Ribosome-binding factor A is a bacterial protein that helps the small ribosomal subunit mature.

Target sequence: MNQRNHRLSELIYREIGSIILTEMRDPRFKDLTITGVKLNDDLSYAKVYFTIPDHTKIKETAKALNHAQGFFRSKIGERIDIKYIPQIKFYFDESQQNADKIEQIFREIHSEKLNS

Starting minibinder, 64 residues: MEELLRAFLRVAERNGEDPEDARRIFVNLMLADEEEVEDIARAFDKPEAKEAVREAFRRLEAMR

Here is the predicted structure of the unmutated complex.
């Protein structure tokens, strides 16, 4: 049964969204949308998926979010009554993109290849 | 690239991973720096799936 995993995933999803909206002032997170949270089986690791409108900022935004991982874990510990706070990593959510668009995003981030 | 994605998804699925989730991880490997690879591998429980993450990154890096 995945009830415990599902409940914790939903709690983390709501709290991270709230933390970004109300407690973080970083302009890099202004247009950020959290699209989902997925925990591993032993609840020690949470994948947090996000998207942003400006795809040239994906890598920068992911790095900034992941640099702040400790801040998020601290705030989750204050808001959710759980004994062990999972590790958190933020990932870009491509699910609204097709394969051709994903290749374009890759090229935009590694733009030097377009020069040839 | 599509062949590499299919190979990665095959390993992930036989190790119990959701194929849509595994696809998301593969895209993030395309974006990742070498120093991030172990953090990404940590998200998977099974050793074979962790090695698939490392191998996919190596292959993606070799592709330019």

The target's site centered on a sheet bearing Tyr45, Tyr49, Tyr91 and Phe92 among Lys38, Lys47 and Lys89, with helices and acidic loops alongside. All structures and changes in binding described here were predicted, not measured. Each candidate was made from, and compared with, the best binder so far, called the template.

## Candidate 1: N28L

Binder Asn28 lay against target Tyr91 and Phe92, hydrogen-bonding to the Phe92 backbone. With N28L, the predicted effect was strongly negative. No reliable pose emerged. Leucine is similar in size but lacks the amide, suggesting that the hydrogen bond mattered.

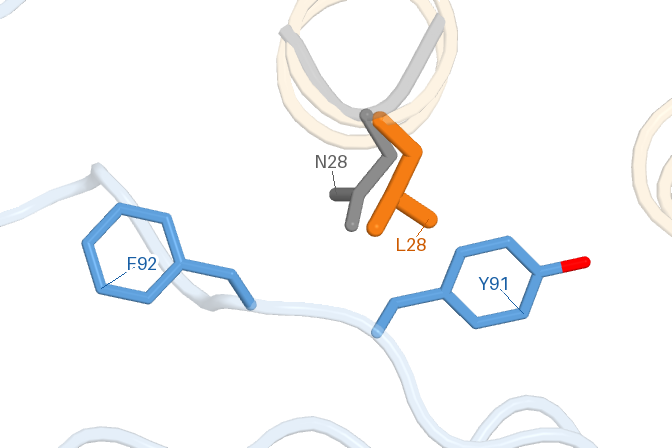
N28L laid onto the earlier pose near target Tyr91 and Phe92, with the old side chain gray, the new one orange and target residues blue. Each close-up shows one of several predicted models, with close polar atoms joined by dashes; some don't hold up in repeat predictions, and the text doesn't count them.

## Candidate 2: N28Q

N28Q lengthened the same binder asparagine by one carbon. This candidate came out far behind in the prediction, and its placement was also uncertain. An amide alone was apparently insufficient: it probably had to meet the target backbone at the proper distance.

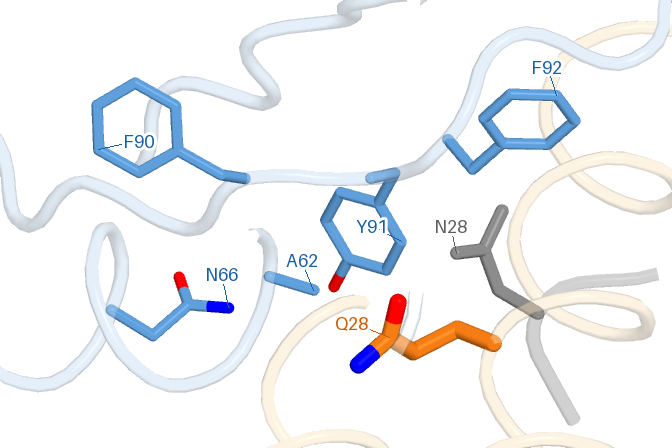
N28Q near target Phe90, Tyr91 and Phe92.

## Candidate 3: I40A

I40A shortened a binder side chain that rested on target Lys89 and Tyr91. The swap was predicted to impair binding. Alanine only grazed Tyr91, and binder Glu36 lost its salt bridge to Lys89. A lone methyl probably left this space underfilled.

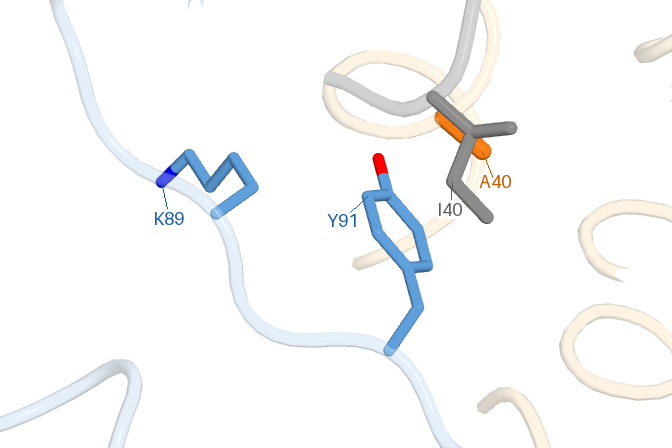
I40A beside target Lys89 and Tyr91.

## Candidate 4: I25F

Binder Ile25, in contact with target Lys47 and Tyr91, was enlarged by I25F. The predicted effect was negative. Phenylalanine kept both partners, but binder Ile40 lost its hold on Lys89 and Tyr91. Despite gains elsewhere, the ring may have crowded the helices' fit against the sheet.

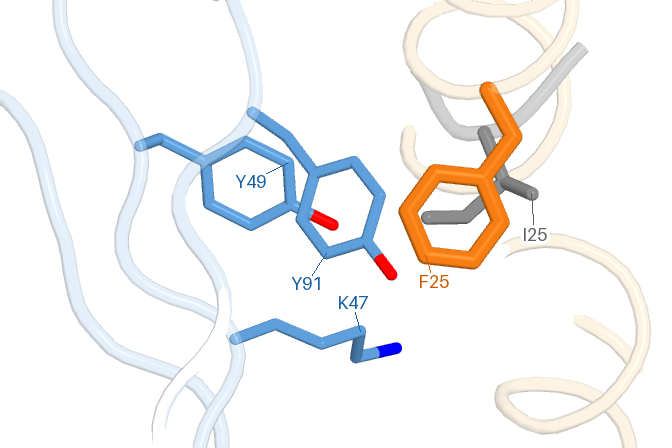
I25F with target Lys47, Tyr49 and Tyr91.

## Candidate 5: D21W

Binder Asp21 touched target Lys38, formed a salt bridge with Lys47 and hydrogen-bonded to Tyr49. D21W was predicted to impair binding severely, and the complex could not be modeled with confidence. A bulky, uncharged ring probably suited this lysine-rich patch poorly.

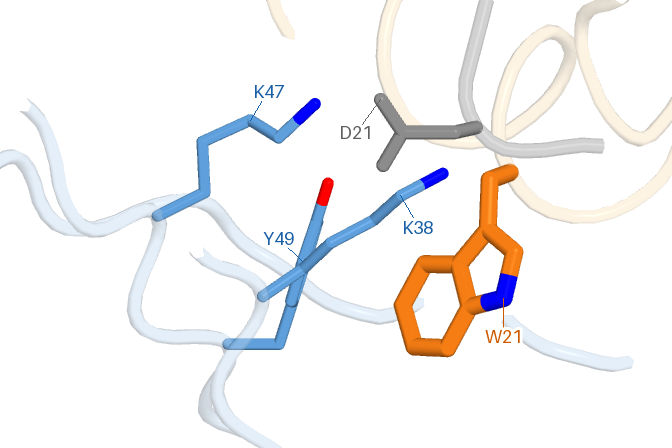
D21W near target Lys38, Lys47 and Tyr49.

## Candidate 6: N28V

N28V put a short, branched side chain where the binder's asparagine met target Tyr91 and Phe92. It came out behind in the prediction. Valine touched only Tyr91 and could not make the backbone hydrogen bond. Together, the swaps here suggested that both asparagine's length and its polarity counted.

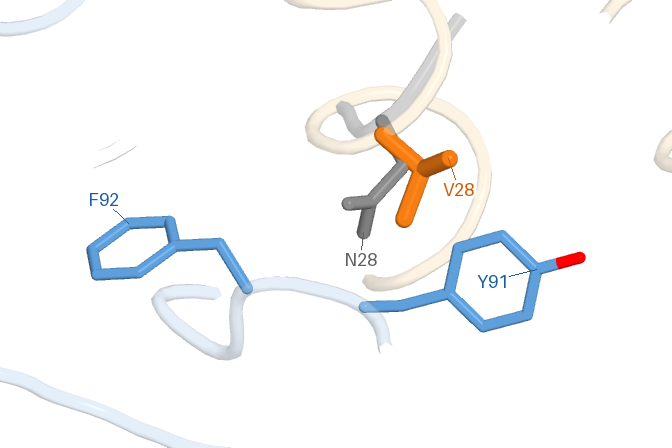
N28V beside target Tyr91 and Phe92.

## Candidate 7: A43S

A43S added a hydroxyl to binder Ala43, which sat against target Tyr45 and Lys47. The predicted effect was positive, and this became the template. Serine touched Lys47, while binder Arg64 gained a hydrogen bond to target His110. A small polar group may suit the lysine's surroundings, although serine itself showed no hydrogen bond to explain the gain.

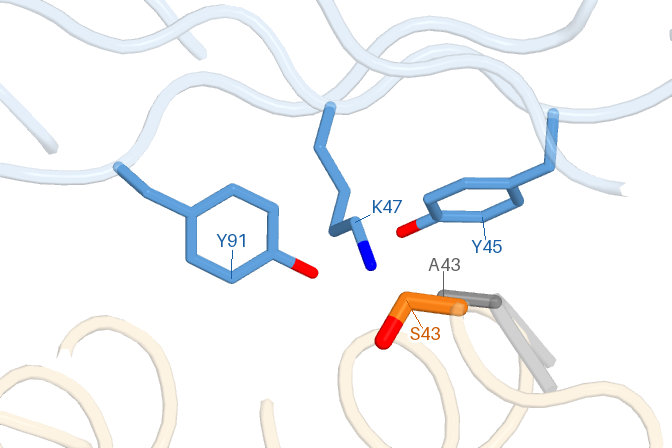
A43S with target Tyr45, Lys47 and Tyr91.

## Candidate 8: L31M and I40T

In the new template, binder Leu31 contacted target Phe92 and Ile109, and binder Ile40 contacted Tyr91. L31M and I40T together came out ahead in the prediction, and both were carried forward. Methionine additionally reached target Ile58 and Lys59, while threonine stayed against Tyr91 and hydrogen-bonded to it. Fuller packing, the new bond or both could have been responsible.

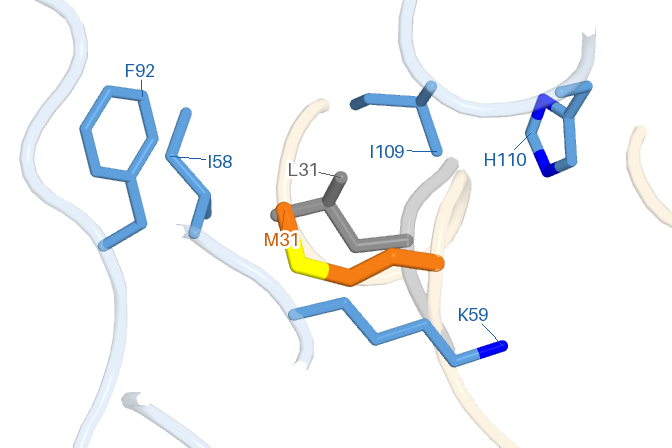
L31M among target Ile58, Lys59, Phe92 and Ile109.

## Candidate 9: D45R

D45R reversed the charge of binder Asp45, which lay against the like-charged target Asp41. Binding was predicted to be impaired. Arginine did form a salt bridge with Asp41, but binder Ile25 lost contact with target Lys47. An exposed charge pair may have been worth less than the packing it disturbed.

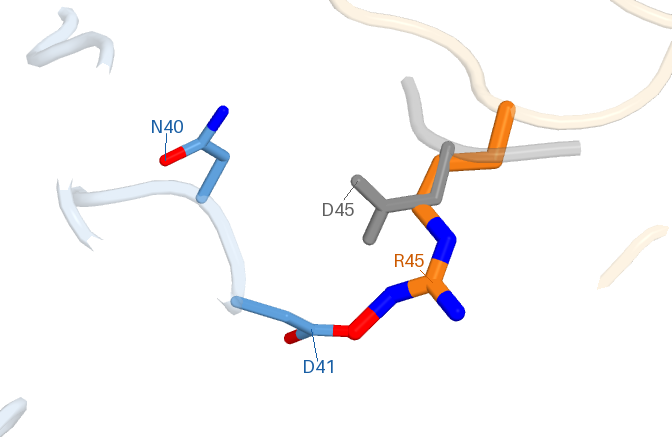
D45R beside target Asn40 and Asp41.

## Candidate 10: E36Y

Binder Glu36 leaned on target Lys89 and formed a salt bridge with it. E36Y fell far behind in the prediction. Tyrosine touched Lys89 and Tyr91 and hydrogen-bonded to the target's Phe90 backbone, but binder Leu5, Phe26 and Met30 parted from target Ile102. Lost charge and a shifted fit probably outweighed the additions.

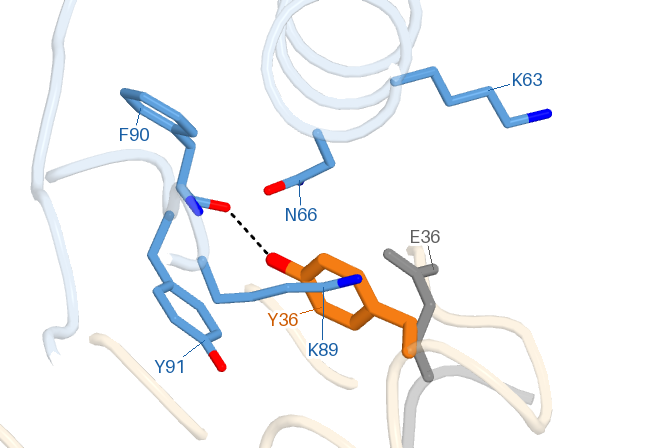
E36Y with target Lys89, Phe90 and Tyr91.

## Candidate 11: E36D

E36D shortened the same binder glutamate at target Lys89 while preserving its charge. This swap was predicted to improve binding and entered the template. Aspartate kept the salt bridge, and binder Asp39 formed another to Lys89. The shorter acid may have let both share the lysine, though the Asp39 bridge had also appeared with tyrosine and was evidently insufficient alone.

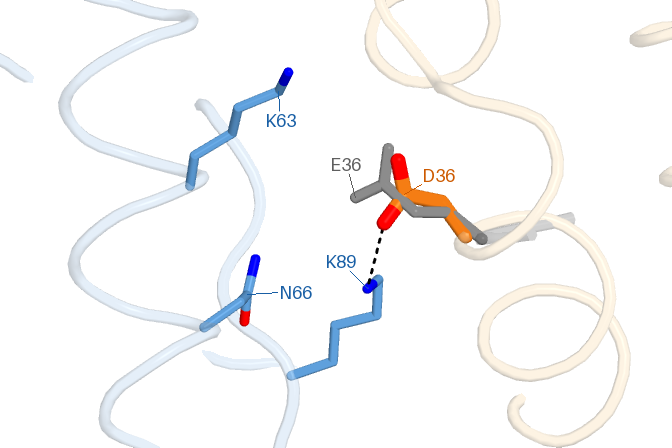
E36D near target Lys63, Asn66 and Lys89.

## Candidate 12: D21E and D39E

D21E and D39E lengthened two binder acids. Asp21 had bonded to target Lys47 and Tyr49, and Asp39 to Lys89 and, through a backbone hydrogen bond, Tyr45. The pair's predicted effect was negative. Both glutamates preserved these bonds, but salt bridges from binder Asp18 to target Lys38 and binder Asp33 to target Lys59 disappeared. This candidate alone could not separate the two swaps.

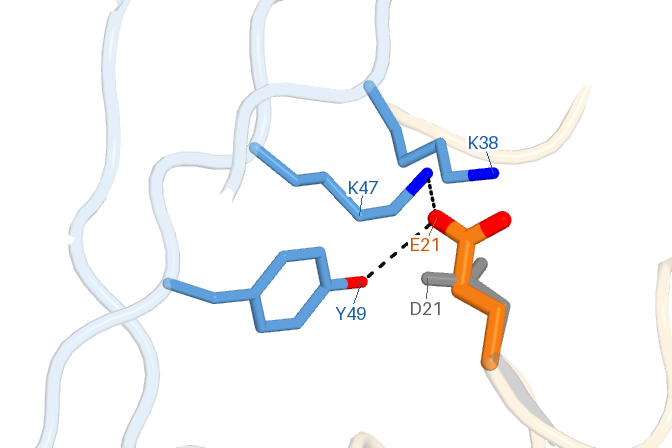
D21E, from the double swap, with target Lys38, Lys47 and Tyr49.

## Candidate 13: D21E

D21E was next made alone, at the binder aspartate linking target Lys47 and Tyr49. It came out behind in the prediction. Glutamate kept both links and pressed against target Lys38, which again lost binder Asp18. The extra length probably interfered with that neighboring pair.

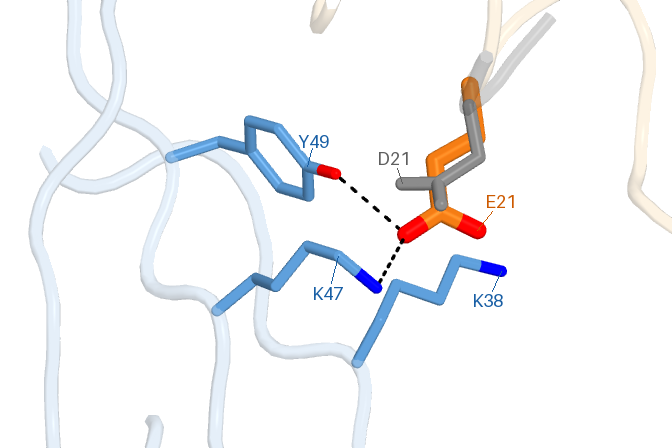
D21E alone with target Lys38, Lys47 and Tyr49.

## Candidate 14: M31L and S43A

M31L and S43A restored two starting residues. Binder Met31 had touched target Ile58, Lys59, Phe92 and Ile109, and binder Ser43 now touched Tyr45 and Lys47. The predicted effect was large and negative. Leucine retained only Ile109, alanine kept serine's partners, and binder Asp39 lost its bridge to target Lys89. Thinner packing was a plausible cause, but neither swap was isolated.

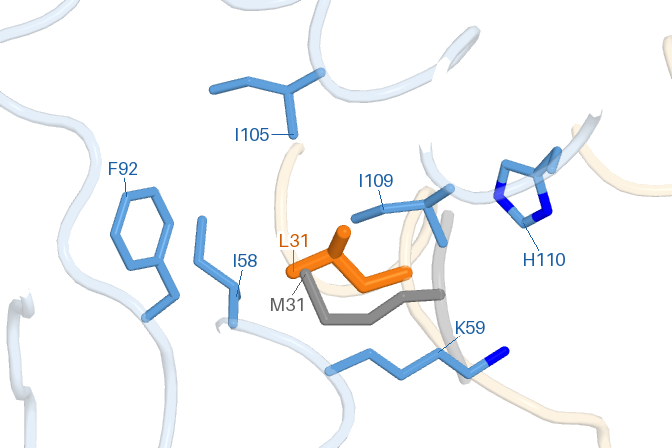
M31L among target Ile58, Lys59, Phe92 and Ile109.

## Candidate 15: T40L and D45N

T40L replaced the binder threonine hydrogen-bonded to target Tyr91. D45N neutralized binder Asp45, which by now hydrogen-bonded to target Asn40 and the Asp41 backbone, close to the charges of Asp41 and Asp42. Together they were predicted to impair binding greatly. Leucine touched Tyr91 without bonding, and asparagine kept the backbone bond but lost Asn40. Either missing hydrogen bond may have outweighed the relief of charge repulsion.

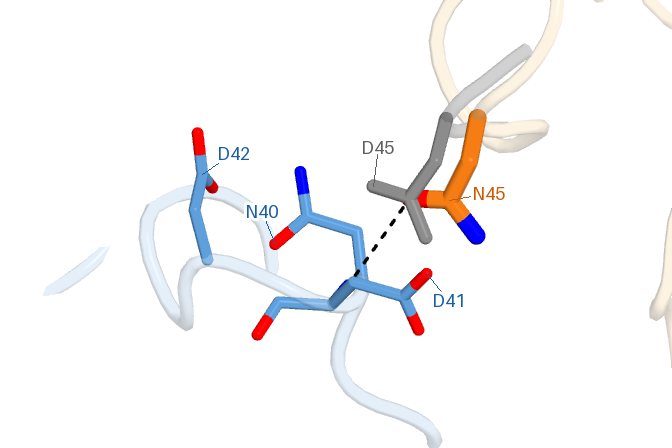
D45N beside target Asn40, Asp41 and Asp42.

## Candidate 16: R42E

R42E reversed the charge of binder Arg42, which rested on target Tyr45. The prediction was essentially unchanged, and the template stood. Glutamate only brushed target Asn40 and Tyr45, suggesting that this position contributed little.

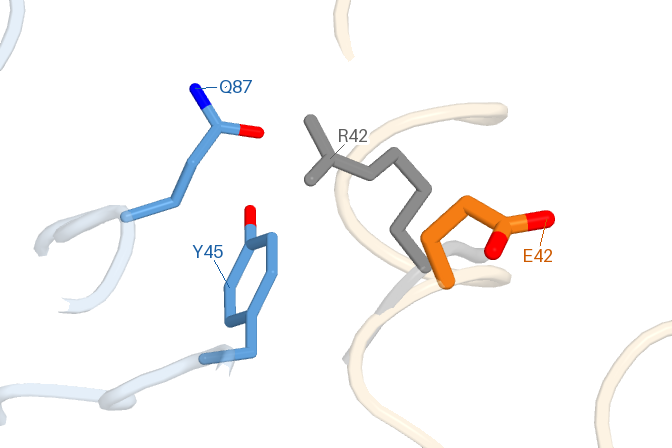
R42E near target Tyr45 and Gln87.

## Candidate 17: D39E

D39E alone lengthened the binder acid bonded to target Tyr45 and Lys89. It came out level in the prediction and was not kept. Glutamate made the same contacts, although binder Asp33 lost its bridges to target Lys59 and Lys63. Those bridges therefore seemed dispensable, and D21E was the likely cause of the earlier pair's setback.

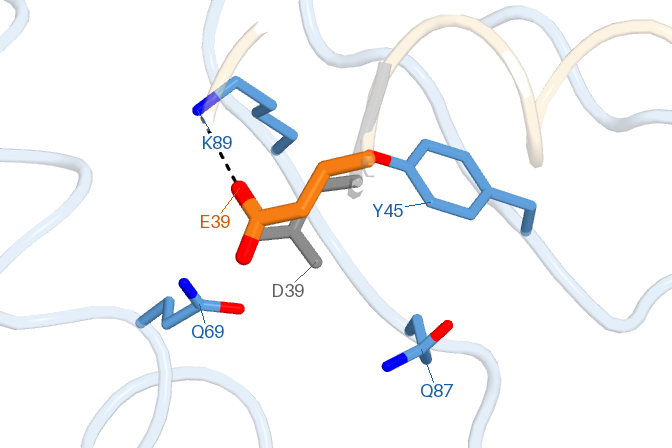
D39E with target Tyr45, Gln87 and Lys89.

## What the predictions favor

The best design was candidate 11, carrying L31M, E36D, I40T and A43S. It came out far ahead of the start in the prediction, with a confidently modeled interface.

Final sequence: MEELLRAFLRVAERNGEDPEDARRIFVNLMMADEEDVEDTARSFDKPEAKEAVREAFRRLEAMR

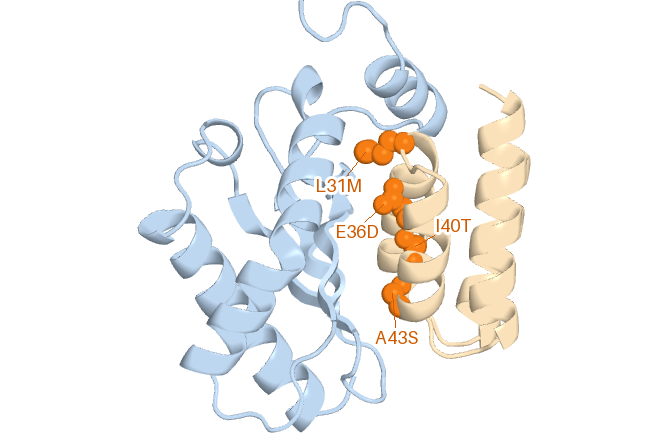
The final complex, with the target pale blue, the binder pale orange and the side chains changed from the start as orange spheres.

The predictions favored a closely fitted polar center. They called for asparagine at binder position 28, facing the target's Phe92 backbone, and short acids at binder positions 21 and 36, facing target Lys47 and Lys89. Binder position 25 preferred isoleucine to phenylalanine, and position 43 serine to alanine. Methionine at 31, reaching among target Ile58, Phe92 and Ile109, and threonine at 40, bonded to target Tyr91, were favored too, though only tested alongside other swaps. Binder position 39 accepted either acid, and 42 either charge.

The changes to avoid were aromatic rings at binder positions 21, 25 and 36, longer or nonpolar residues at 28, alanine at 40 and arginine at 45, where aspartate was retained despite its acidic surroundings. On this target, a new contact was predicted to be worth little if it came at the expense of the neighboring fit.